The starting design is a 121-residue nanobody (VHH), modelled against an ANTAR domain-containing protein from Mycobacteroides. Everything said here about structure and binding comes from computational prediction, with nothing measured.

Target sequence: MATPAEHLLAMKVLAARPVRDADDALILLQHLNIRTTDAVWEIVGRYFTDTVISDRSRLFVDDILGRAIRV

Starting nanobody: EVQLVESGGGLVQPGGSLRLSCAASGSTIGFLSKAWYRQAPGKGRELVAGIRIGGSTDYADSVKGRFTISRDNAKNTLYLQMNSLRPEDTAVYYCAFSRSYSFSLRDIAYWGQGTLVTVSS

Folding the sequences together gives this model.
Amino acid sequence: MATPAEHLLAMKVLAARPVRDADDALILLQHLNIRTTDAVWEIVGRYFTDTVISDRSRLFVDDILGRAIRV
Amino acid sequence: EVQLVESGGGLVQPGGSLRLSCAASGSTIGFLSKAWYRQAPGKGRELVAGIRIGGSTDYADSVKGRFTISRDNAKNTLYLQMNSLRPEDTAVYYCAFSRSYSFSLRDIAYWGQGTLVTVSS
């Protein structure tokens, strides 16, 4: 079952804008109780199977997971 | 430039084992979803096994239980352990990295040159 929060997180990861998307993604990670980069990628793949995944998006995910864990 | 180099192919008897390796140059691709494809003479390329960016794996039904895909992201290396080999496993095996979560052929951004596996008595 898809959720709006998971779908929105996937969109933010693919857009990967440093300020705008990072703040939003952090809130979503905490709401969804997501603690690992692998879990983020499984969500992204569920909603956007064929979309190109950039190194920018990978780095974005590493960054937001580091922030979420610190809080 | 990105290069994928396969190794570990060879001639083996039915029931035997081989371990294929794929070394990738370029650290920026080590996180991509990765797969092994194979192509028997006169046939198209088929997905054998894949490991996705999030770590989940898929296997062709014909190899389930016999083949194991694994990766070492720190070394940018992909592996395929092939056990209980059969003559129908004879093919050129290709390492492939996908630009997406999908293993559709159109999404494969990088291909190796292939390594031949021959299974015959």
């Amino acid at each position: 079952m898809a959720t709006p929060a998971e779908h929105l997180l996937a969109m933010k990861v693919l857009a990967a804008r440093p300020v705008r998307d990072a703040d939003d993604a952090l809130i979503l990670l905490q709401h969804l109780n997501i603690r690992t980069t692998d879990a983020v990628w499984e969500i992204v793949g569920r909603y956007f199977t064929d979309t190109v995944i950039s190194d920018r998006s990978r780095l974005f995910v590493d960054d937001i997971l580091g922030r979420a864990i610190r809080v | 430039e990105v290069q994928l180099v396969e190794s570990g192919g060879g001639l083996v008897q039915p029931g035997g084992s081989l371990r294929l390796s794929c070394a990738a140059s370029g650290s920026t691709i080590g996180f991509l979803s990765k797969a092994w494809y194979r192509q028997a003479p006169g046939k198209g390329r088929e997905l054998v096994a894949g490991i996705r960016i999030g770590g989940s794996t898929d296997y062709a039904d014909s190899v389930k239980g016999r083949f194991t895909i694994s990766r070492d992201n720190a070394k940018n290396t992909l592996y395929l352990q092939m056990n209980s080999l059969r003559p129908e496993d004879t093919a050129v095996y290709y390492c492939a990295f996908s630009r997406s979560y999908s293993f559709s052929l159109r999404d494969i951004a990088y291909w190796g040159q292939g390594t031949l596996v021959t299974v015959s008595s």

Numbering runs sequentially along each chain, without an antibody numbering scheme.

CDR3 lies along a target loop. The binder's R99 packs against the target's V52 and pairs backbone to backbone with its I53. Binder residues Y101 and S102 make backbone hydrogen bonds with the target's T49, and Y101 also reaches E42 and G45 on the adjoining helix. The target's D50 has the binder's S100, S102 and D107 around it.

From CDR2, S56 hydrogen-bonds to the target's E42, and the binder's I53 rests on the target's W41 and I53. From CDR1, F31 lies against the target's R58. Each variant mutates the binder and is compared with the current lead, initially this design.

## Variant 1: S56D+S100F

S56 in CDR2 hydrogen-bonds to the target's E42, while S100 in CDR3 bonds to the T49 backbone and packs against D50. With both mutations, the design ranks worse and has no reliable pose. Aspartate may be repelled by E42, and phenylalanine may crowd the loop, but the two effects cannot be separated.

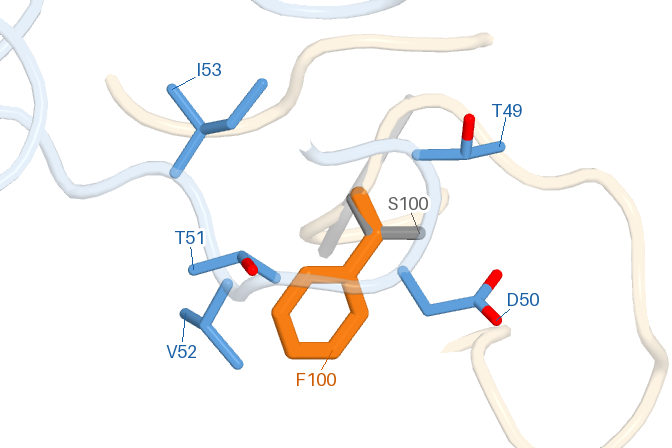
S100F overlaid on the earlier pose near target T49 to I53, with the old side chain gray, the new one orange and target residues blue. Throughout, dashed lines are the polar contacts of just the one model drawn; the text follows the consensus of the predictions, so the two can differ.

## Variant 2: L32F+R106N

L32 in CDR1 only grazes the target's I53, and R106 in CDR3 only grazes D50. Predicted binding is stronger, making this the current lead.

F32 now packs against the target's R58, and neighboring F31 gains a backbone hydrogen bond to that arginine. N106 has no lasting target contact, and the binder's I53 loses its packing with the target's I53. An aromatic ring is a good partner for arginine's long, flat-ended side chain, which could explain the gain, though neither mutation is tested alone.

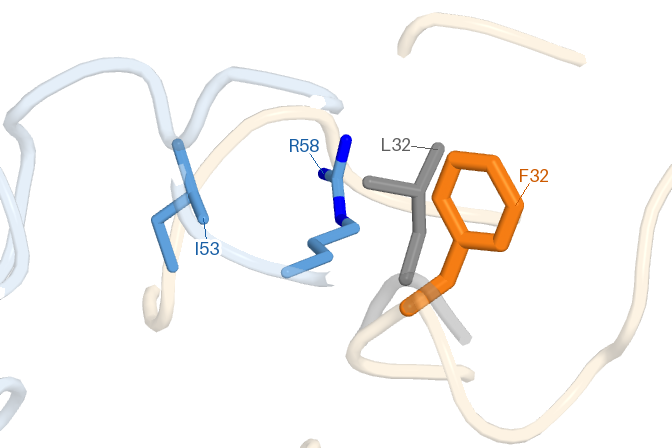
L32F with target I53 and R58.

## Variant 3: F31L+Y101T

F31 packs against the target's R58 and L59 and makes the backbone bond to R58. Y101 hydrogen-bonds to E42, packs against E42, G45 and T49, and pairs with the T49 backbone. The modelled interaction gets weaker, and the binder is no longer placed with confidence. Threonine is probably too short to span loop and helix as tyrosine does, although F31L's share is unknown.

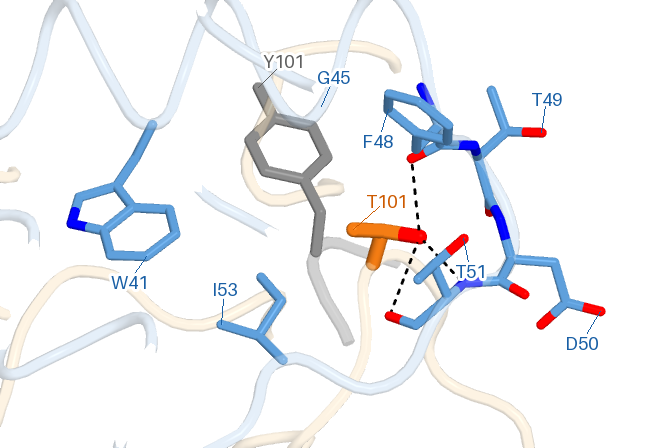
Y101T among target W41, G45, F48, T49, D50 and I53.

## Variant 4: I29F

In the current lead, I29 of CDR1 has no consistent contact with the target. This variant ranks far worse, with no dependable pose. The contacts do not explain why, though a larger ring might disturb the shape of CDR1.

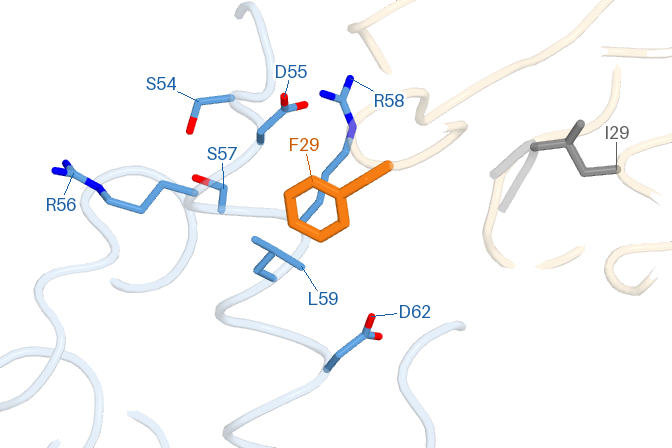
I29F overlaid on the earlier pose, near target D55, R58, L59 and D62.

## Variant 5: S100R+S102D

Both CDR3 serines hydrogen-bond to the target's T49 backbone. S100 also packs against D50, while S102 packs against T49 and hydrogen-bonds to D50. Predicted binding is weaker, and the pose becomes uncertain. Aspartate at 102 would face a like charge on D50, and arginine may be too large for position 100. Either could be responsible.

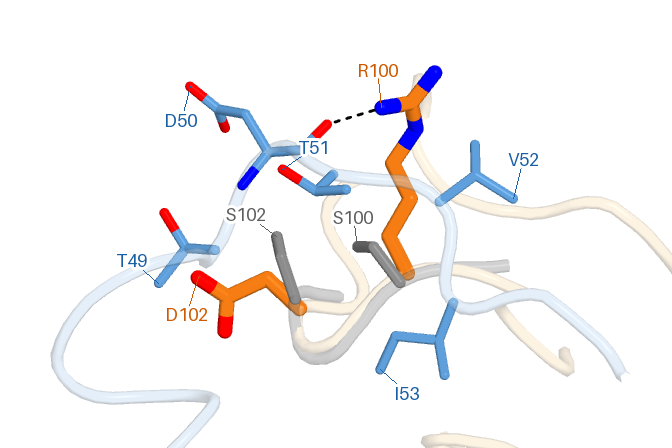
S100R and S102D beside the target stretch from T49 to I53.

## Variant 6: F31G+G54A

F31 lies against the target's R58 and L59, and G54 in CDR2 brushes D38, W41 and E42. The pair ranks far worse and yields no trustworthy pose. Glycine could loosen CDR1, while alanine adds a methyl group close to the target helix. This variant cannot say which matters.

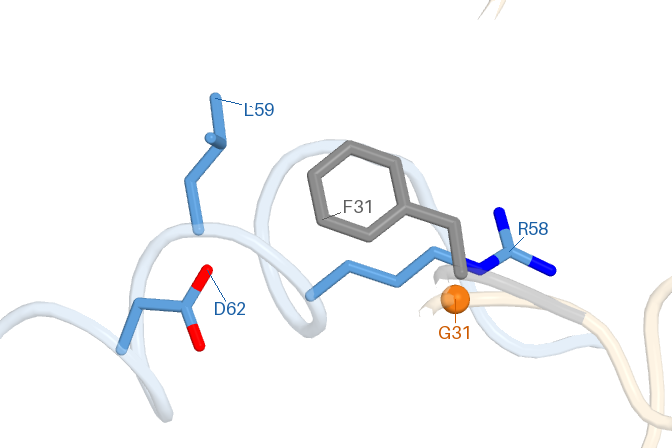
F31G overlaid on the earlier pose, with target R58, L59 and D62.

## Variant 7: S100K+Y101Q

S100 sits against the target's T49 and D50, and Y101 bridges from T49 to E42 and G45. The modelled interaction gets much weaker, leaving no settled placement. Glutamine can donate a hydrogen bond but lacks tyrosine's broad packing face, and lysine is far longer than serine. Both are plausible causes.

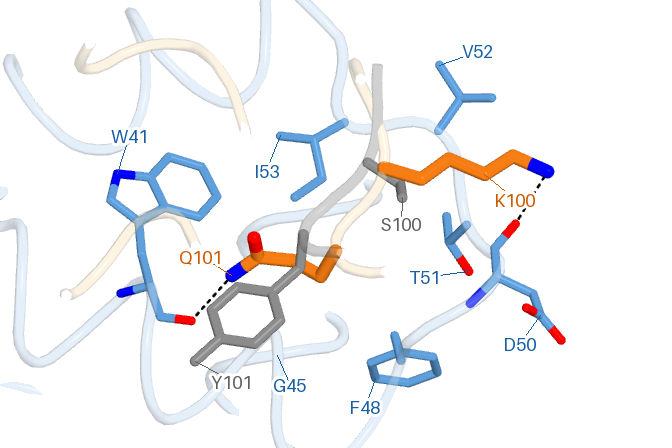
Y101Q and S100K with target W41, G45, F48 and D50 to I53.

## Variant 8: F32P+R52E

F32 packs against the target's R58, and R52 in CDR2 makes only glancing contact with E42. Predicted binding is much weaker, and no convincing pose emerges. Proline removes the ring and constrains the backbone, while glutamate puts a negative charge near E42. The harm could come from either or both.

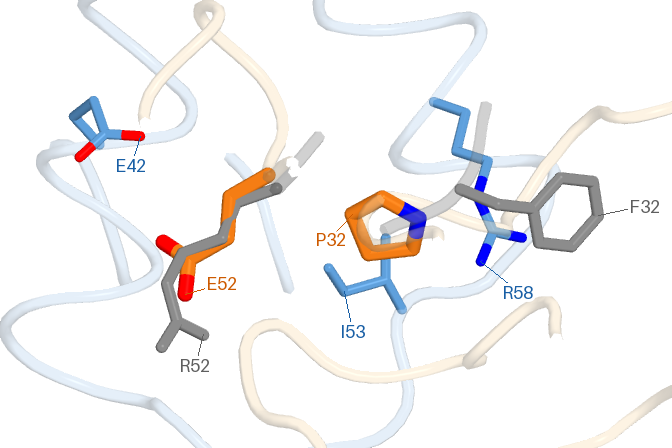
F32P and R52E overlaid on the earlier pose, with target E42, I53 and R58.

## Variant 9: Y101V

Here the tyrosine that contacts the target's E42, G45 and T49 changes alone. The variant ranks far worse and cannot be placed reliably. Valine has neither the reach nor the hydroxyl to engage E42. Together with the threonine and glutamine variants, this suggests that the site needs tyrosine's ring, and perhaps its polar tip too.

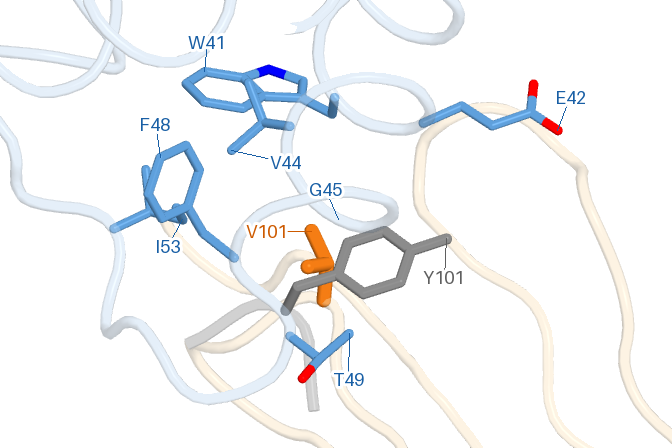
Y101V among target W41, E42, V44, G45, F48, T49 and I53.

## Variant 10: G54A

G54 lightly touches the target's D38, W41 and E42. With just a methyl group added, the modelled interaction gets much weaker and the pose is unresolved. There may be no room beside the helix, or CDR2 may need a backbone conformation that favors glycine. G54A could therefore account for variant 6 without any contribution from F31G.

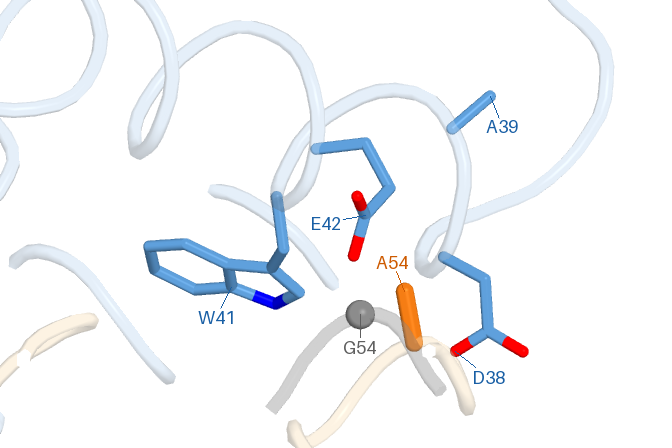
G54A overlaid on the earlier pose, beside target D38, A39, W41 and E42.

## Variant 11: S100R

This mutation singles out the serine that bonds to the target's T49 backbone and packs against D50. Predicted binding is much weaker, with no credible pose. A positive charge looks attractive beside D50, but phenylalanine, lysine and arginine at 100 all appear in poorer designs, which points to limited space. Variant 5 falls less despite including S100R, and the contacts do not explain that difference.

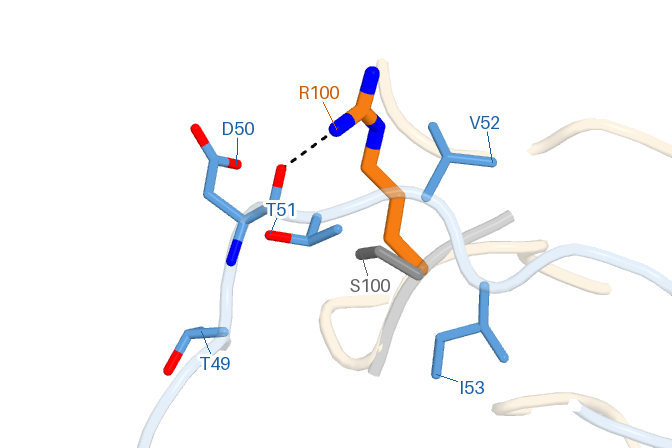
S100R beside target T49, D50, T51, V52 and I53.

## Variant 12: I53D+S102D

The binder's I53 in CDR2 packs against the target's W41, and S102 hydrogen-bonds to T49 and D50. The result ranks far worse and lacks a reliable pose. One aspartate replaces a hydrophobic partner for tryptophan, and the other sits next to acidic D50. Both look unfavorable, but their shares are unknown.

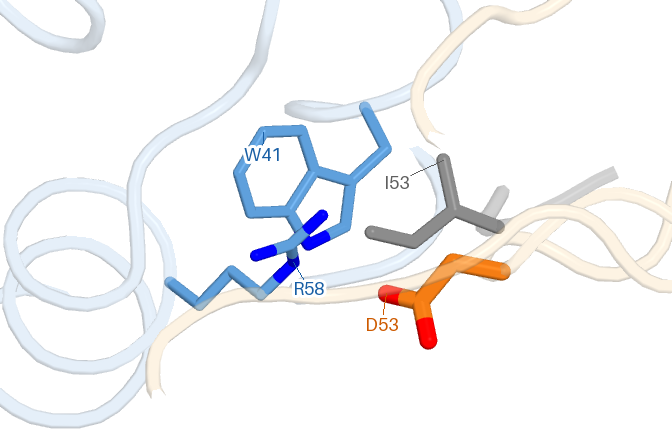
I53D overlaid on the earlier pose, with target W41 and R58.

## Variant 13: S102R

S102 pairs with the target's T49 backbone and offers a hydrogen bond to D50. With arginine there, the modelled interaction gets much weaker and the placement is uncertain. An opposite charge to D50 is evidently not enough. The close approach to this loop probably suits a compact side chain.

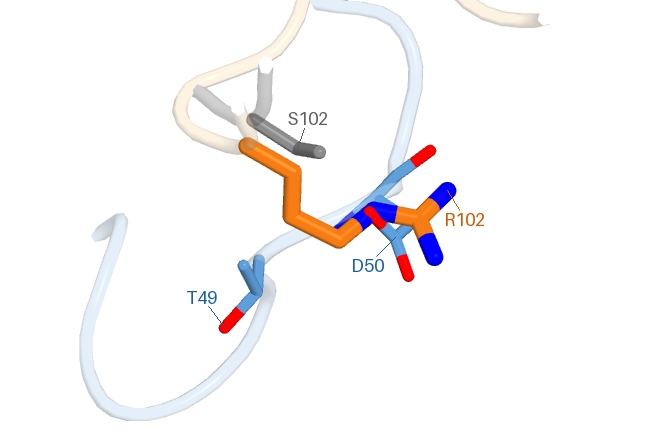
S102R overlaid on the earlier pose, next to target T49 and D50.

## Variant 14: I53T

The binder's I53, which rests on the target's W41, now changes by itself. Predicted binding is much weaker, and no dependable pose is found. Threonine keeps the branched shape but is smaller and more polar, so the likely loss is hydrophobic contact with the tryptophan ring. That reading also fits I53D.

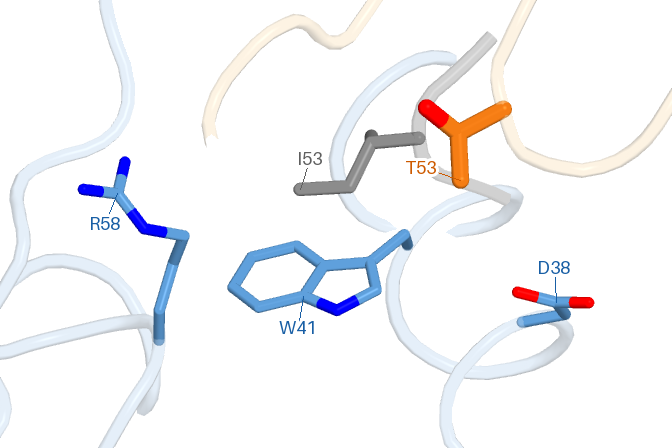
I53T with target D38, W41 and R58.

## Variant 15: G54L

G54 skims the target helix at D38, W41 and E42. The leucine variant ranks far worse, without a settled pose. As with alanine, crowding or backbone strain is the likely cause. A lightly contacting glycine does not necessarily mark a space waiting to be filled.

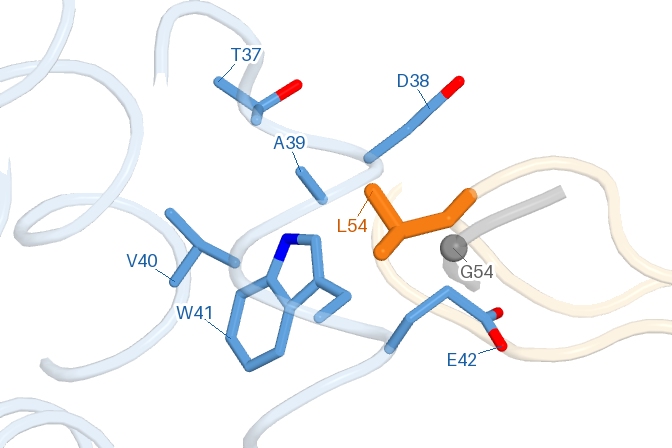
G54L overlaid on the earlier pose, along target T37 to E42.

## Variant 16: R99L

R99 in CDR3 packs against the target's V52 and pairs with the backbone of the target's I53. The modelled interaction gets much weaker, and the binder has no convincing placement. Leucine could in principle keep both contacts, so they do not explain the result. Arginine's length or charge may help hold CDR3 in shape.

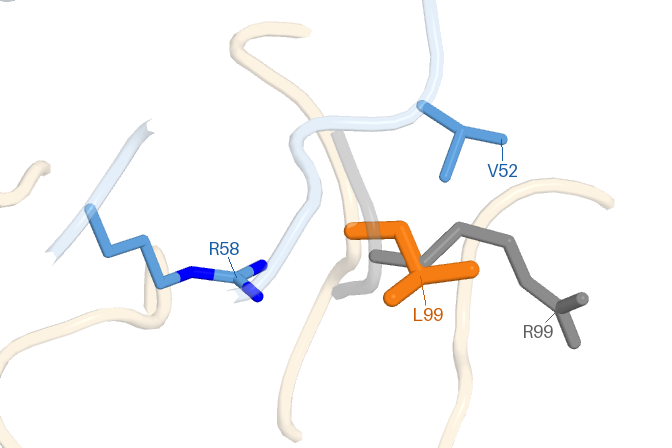
R99L overlaid on the earlier pose, with target V52 and R58.

## Variant 17: D107N

D107 in CDR3 sits close to the target's D50, with both carrying negative charge. Predicted binding is stronger, and this becomes the current lead, carrying L32F+R106N+D107N.

N107 hydrogen-bonds to D50. Asparagine is nearly the same size as aspartate but is neutral and can donate a hydrogen bond, so it probably turns a repulsion into an attraction with little change in bulk. The gain comes even though S100 loses its bond to the T49 backbone.

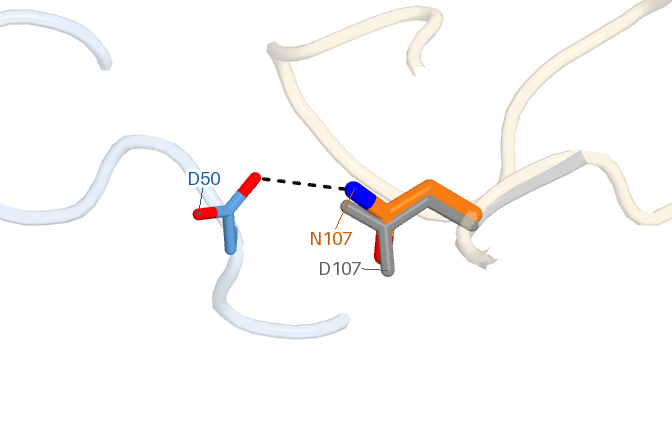
D107N beside target D50.

## Variant 18: S56N+S102N

In the current lead, S56 only brushes the target's E42, while S102 packs against T49 and hydrogen-bonds to its backbone and to D50. This pair ranks worse.

Both asparagines keep the contacts of the serines they replace, but Y101 loses its hydrogen bond and packing with E42. The larger side chains may nudge the tyrosine away from the helix, though it is unclear which mutation is responsible.

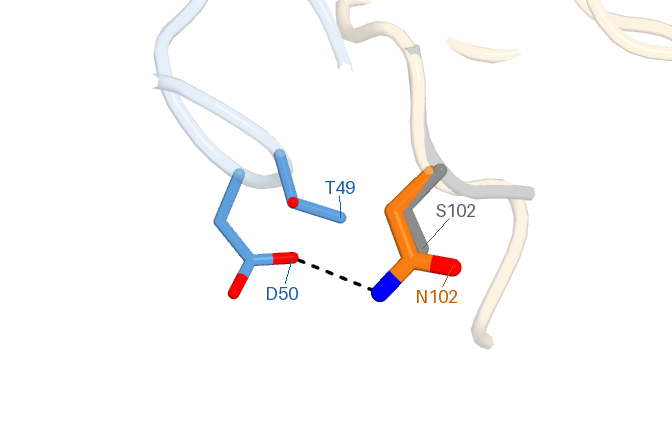
S102N with target T49 and D50.

## Variant 19: F31Q

F31 packs against the target's R58 and L59 and makes a backbone hydrogen bond to R58. With glutamine, the modelled interaction gets stronger, and the variant takes over as the current lead.

Q31 keeps the backbone bond but gives up the packing. The binder's I29 now packs against the target's D55, and the Y101 backbone pairing with T49, seen in earlier designs, is regained. A flexible polar side chain may let CDR1 settle better on this charged helix. The ring at 31 is thus dispensable here, so its loss need not explain variants 3 and 6.

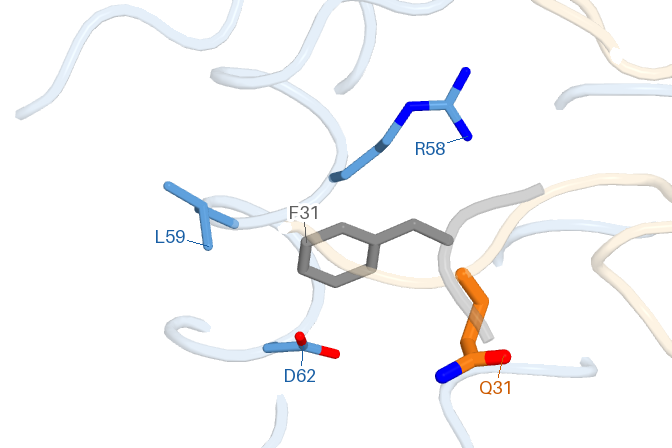
F31Q with target R58, L59 and D62.

## The resulting design

The best design overall is variant 19, which carries F31Q+L32F+R106N+D107N. It ranks far better than the start, and its interface is predicted with confidence. Its model also shows a salt bridge from framework R71 to the target's D38 and a backbone hydrogen bond from R99 to the target's R58, neither traceable to a particular mutation.

Final sequence: EVQLVESGGGLVQPGGSLRLSCAASGSTIGQFSKAWYRQAPGKGRELVAGIRIGGSTDYADSVKGRFTISRDNAKNTLYLQMNSLRPEDTAVYYCAFSRSYSFSLNNIAYWGQGTLVTVSS

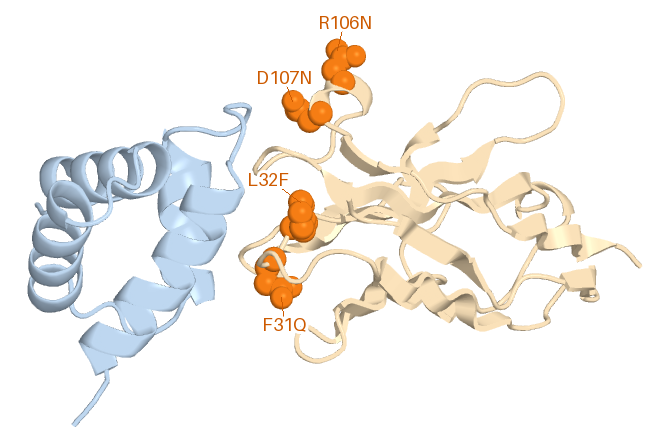
The whole final complex, with the target pale blue, the binder pale orange and side chains that differ from the start as orange spheres.

## What this target wants

The predictions favor a CDR3 that pairs with the backbone of the target loop at T49 and I53. On the binder, that goes with arginine at 99, small serines at 100 and 102, and tyrosine at 101 reaching across to the target's E42 and G45. Around the target's D50, compact neutral hydrogen-bond donors such as S102 and N107 fare best.

In CDR2, the models favor hydrophobic isoleucine at 53 against the target's W41, followed by glycine at 54. In CDR1, they favor isoleucine at 29 against the target's D55, glutamine at 31 with a backbone bond to R58, and phenylalanine at 32 packing on that arginine. The evidence for F32 is shared with R106N.

The predictions argue against acidic side chains near the target's D50 and, less certainly, E42. They also disfavor long basic residues at binder positions 100 and 102, despite the tempting charge match. Other changes to avoid are shrinking Y101, making the binder's I53 polar, adding a side chain at 54, and placing leucine at 99 or phenylalanine at 29.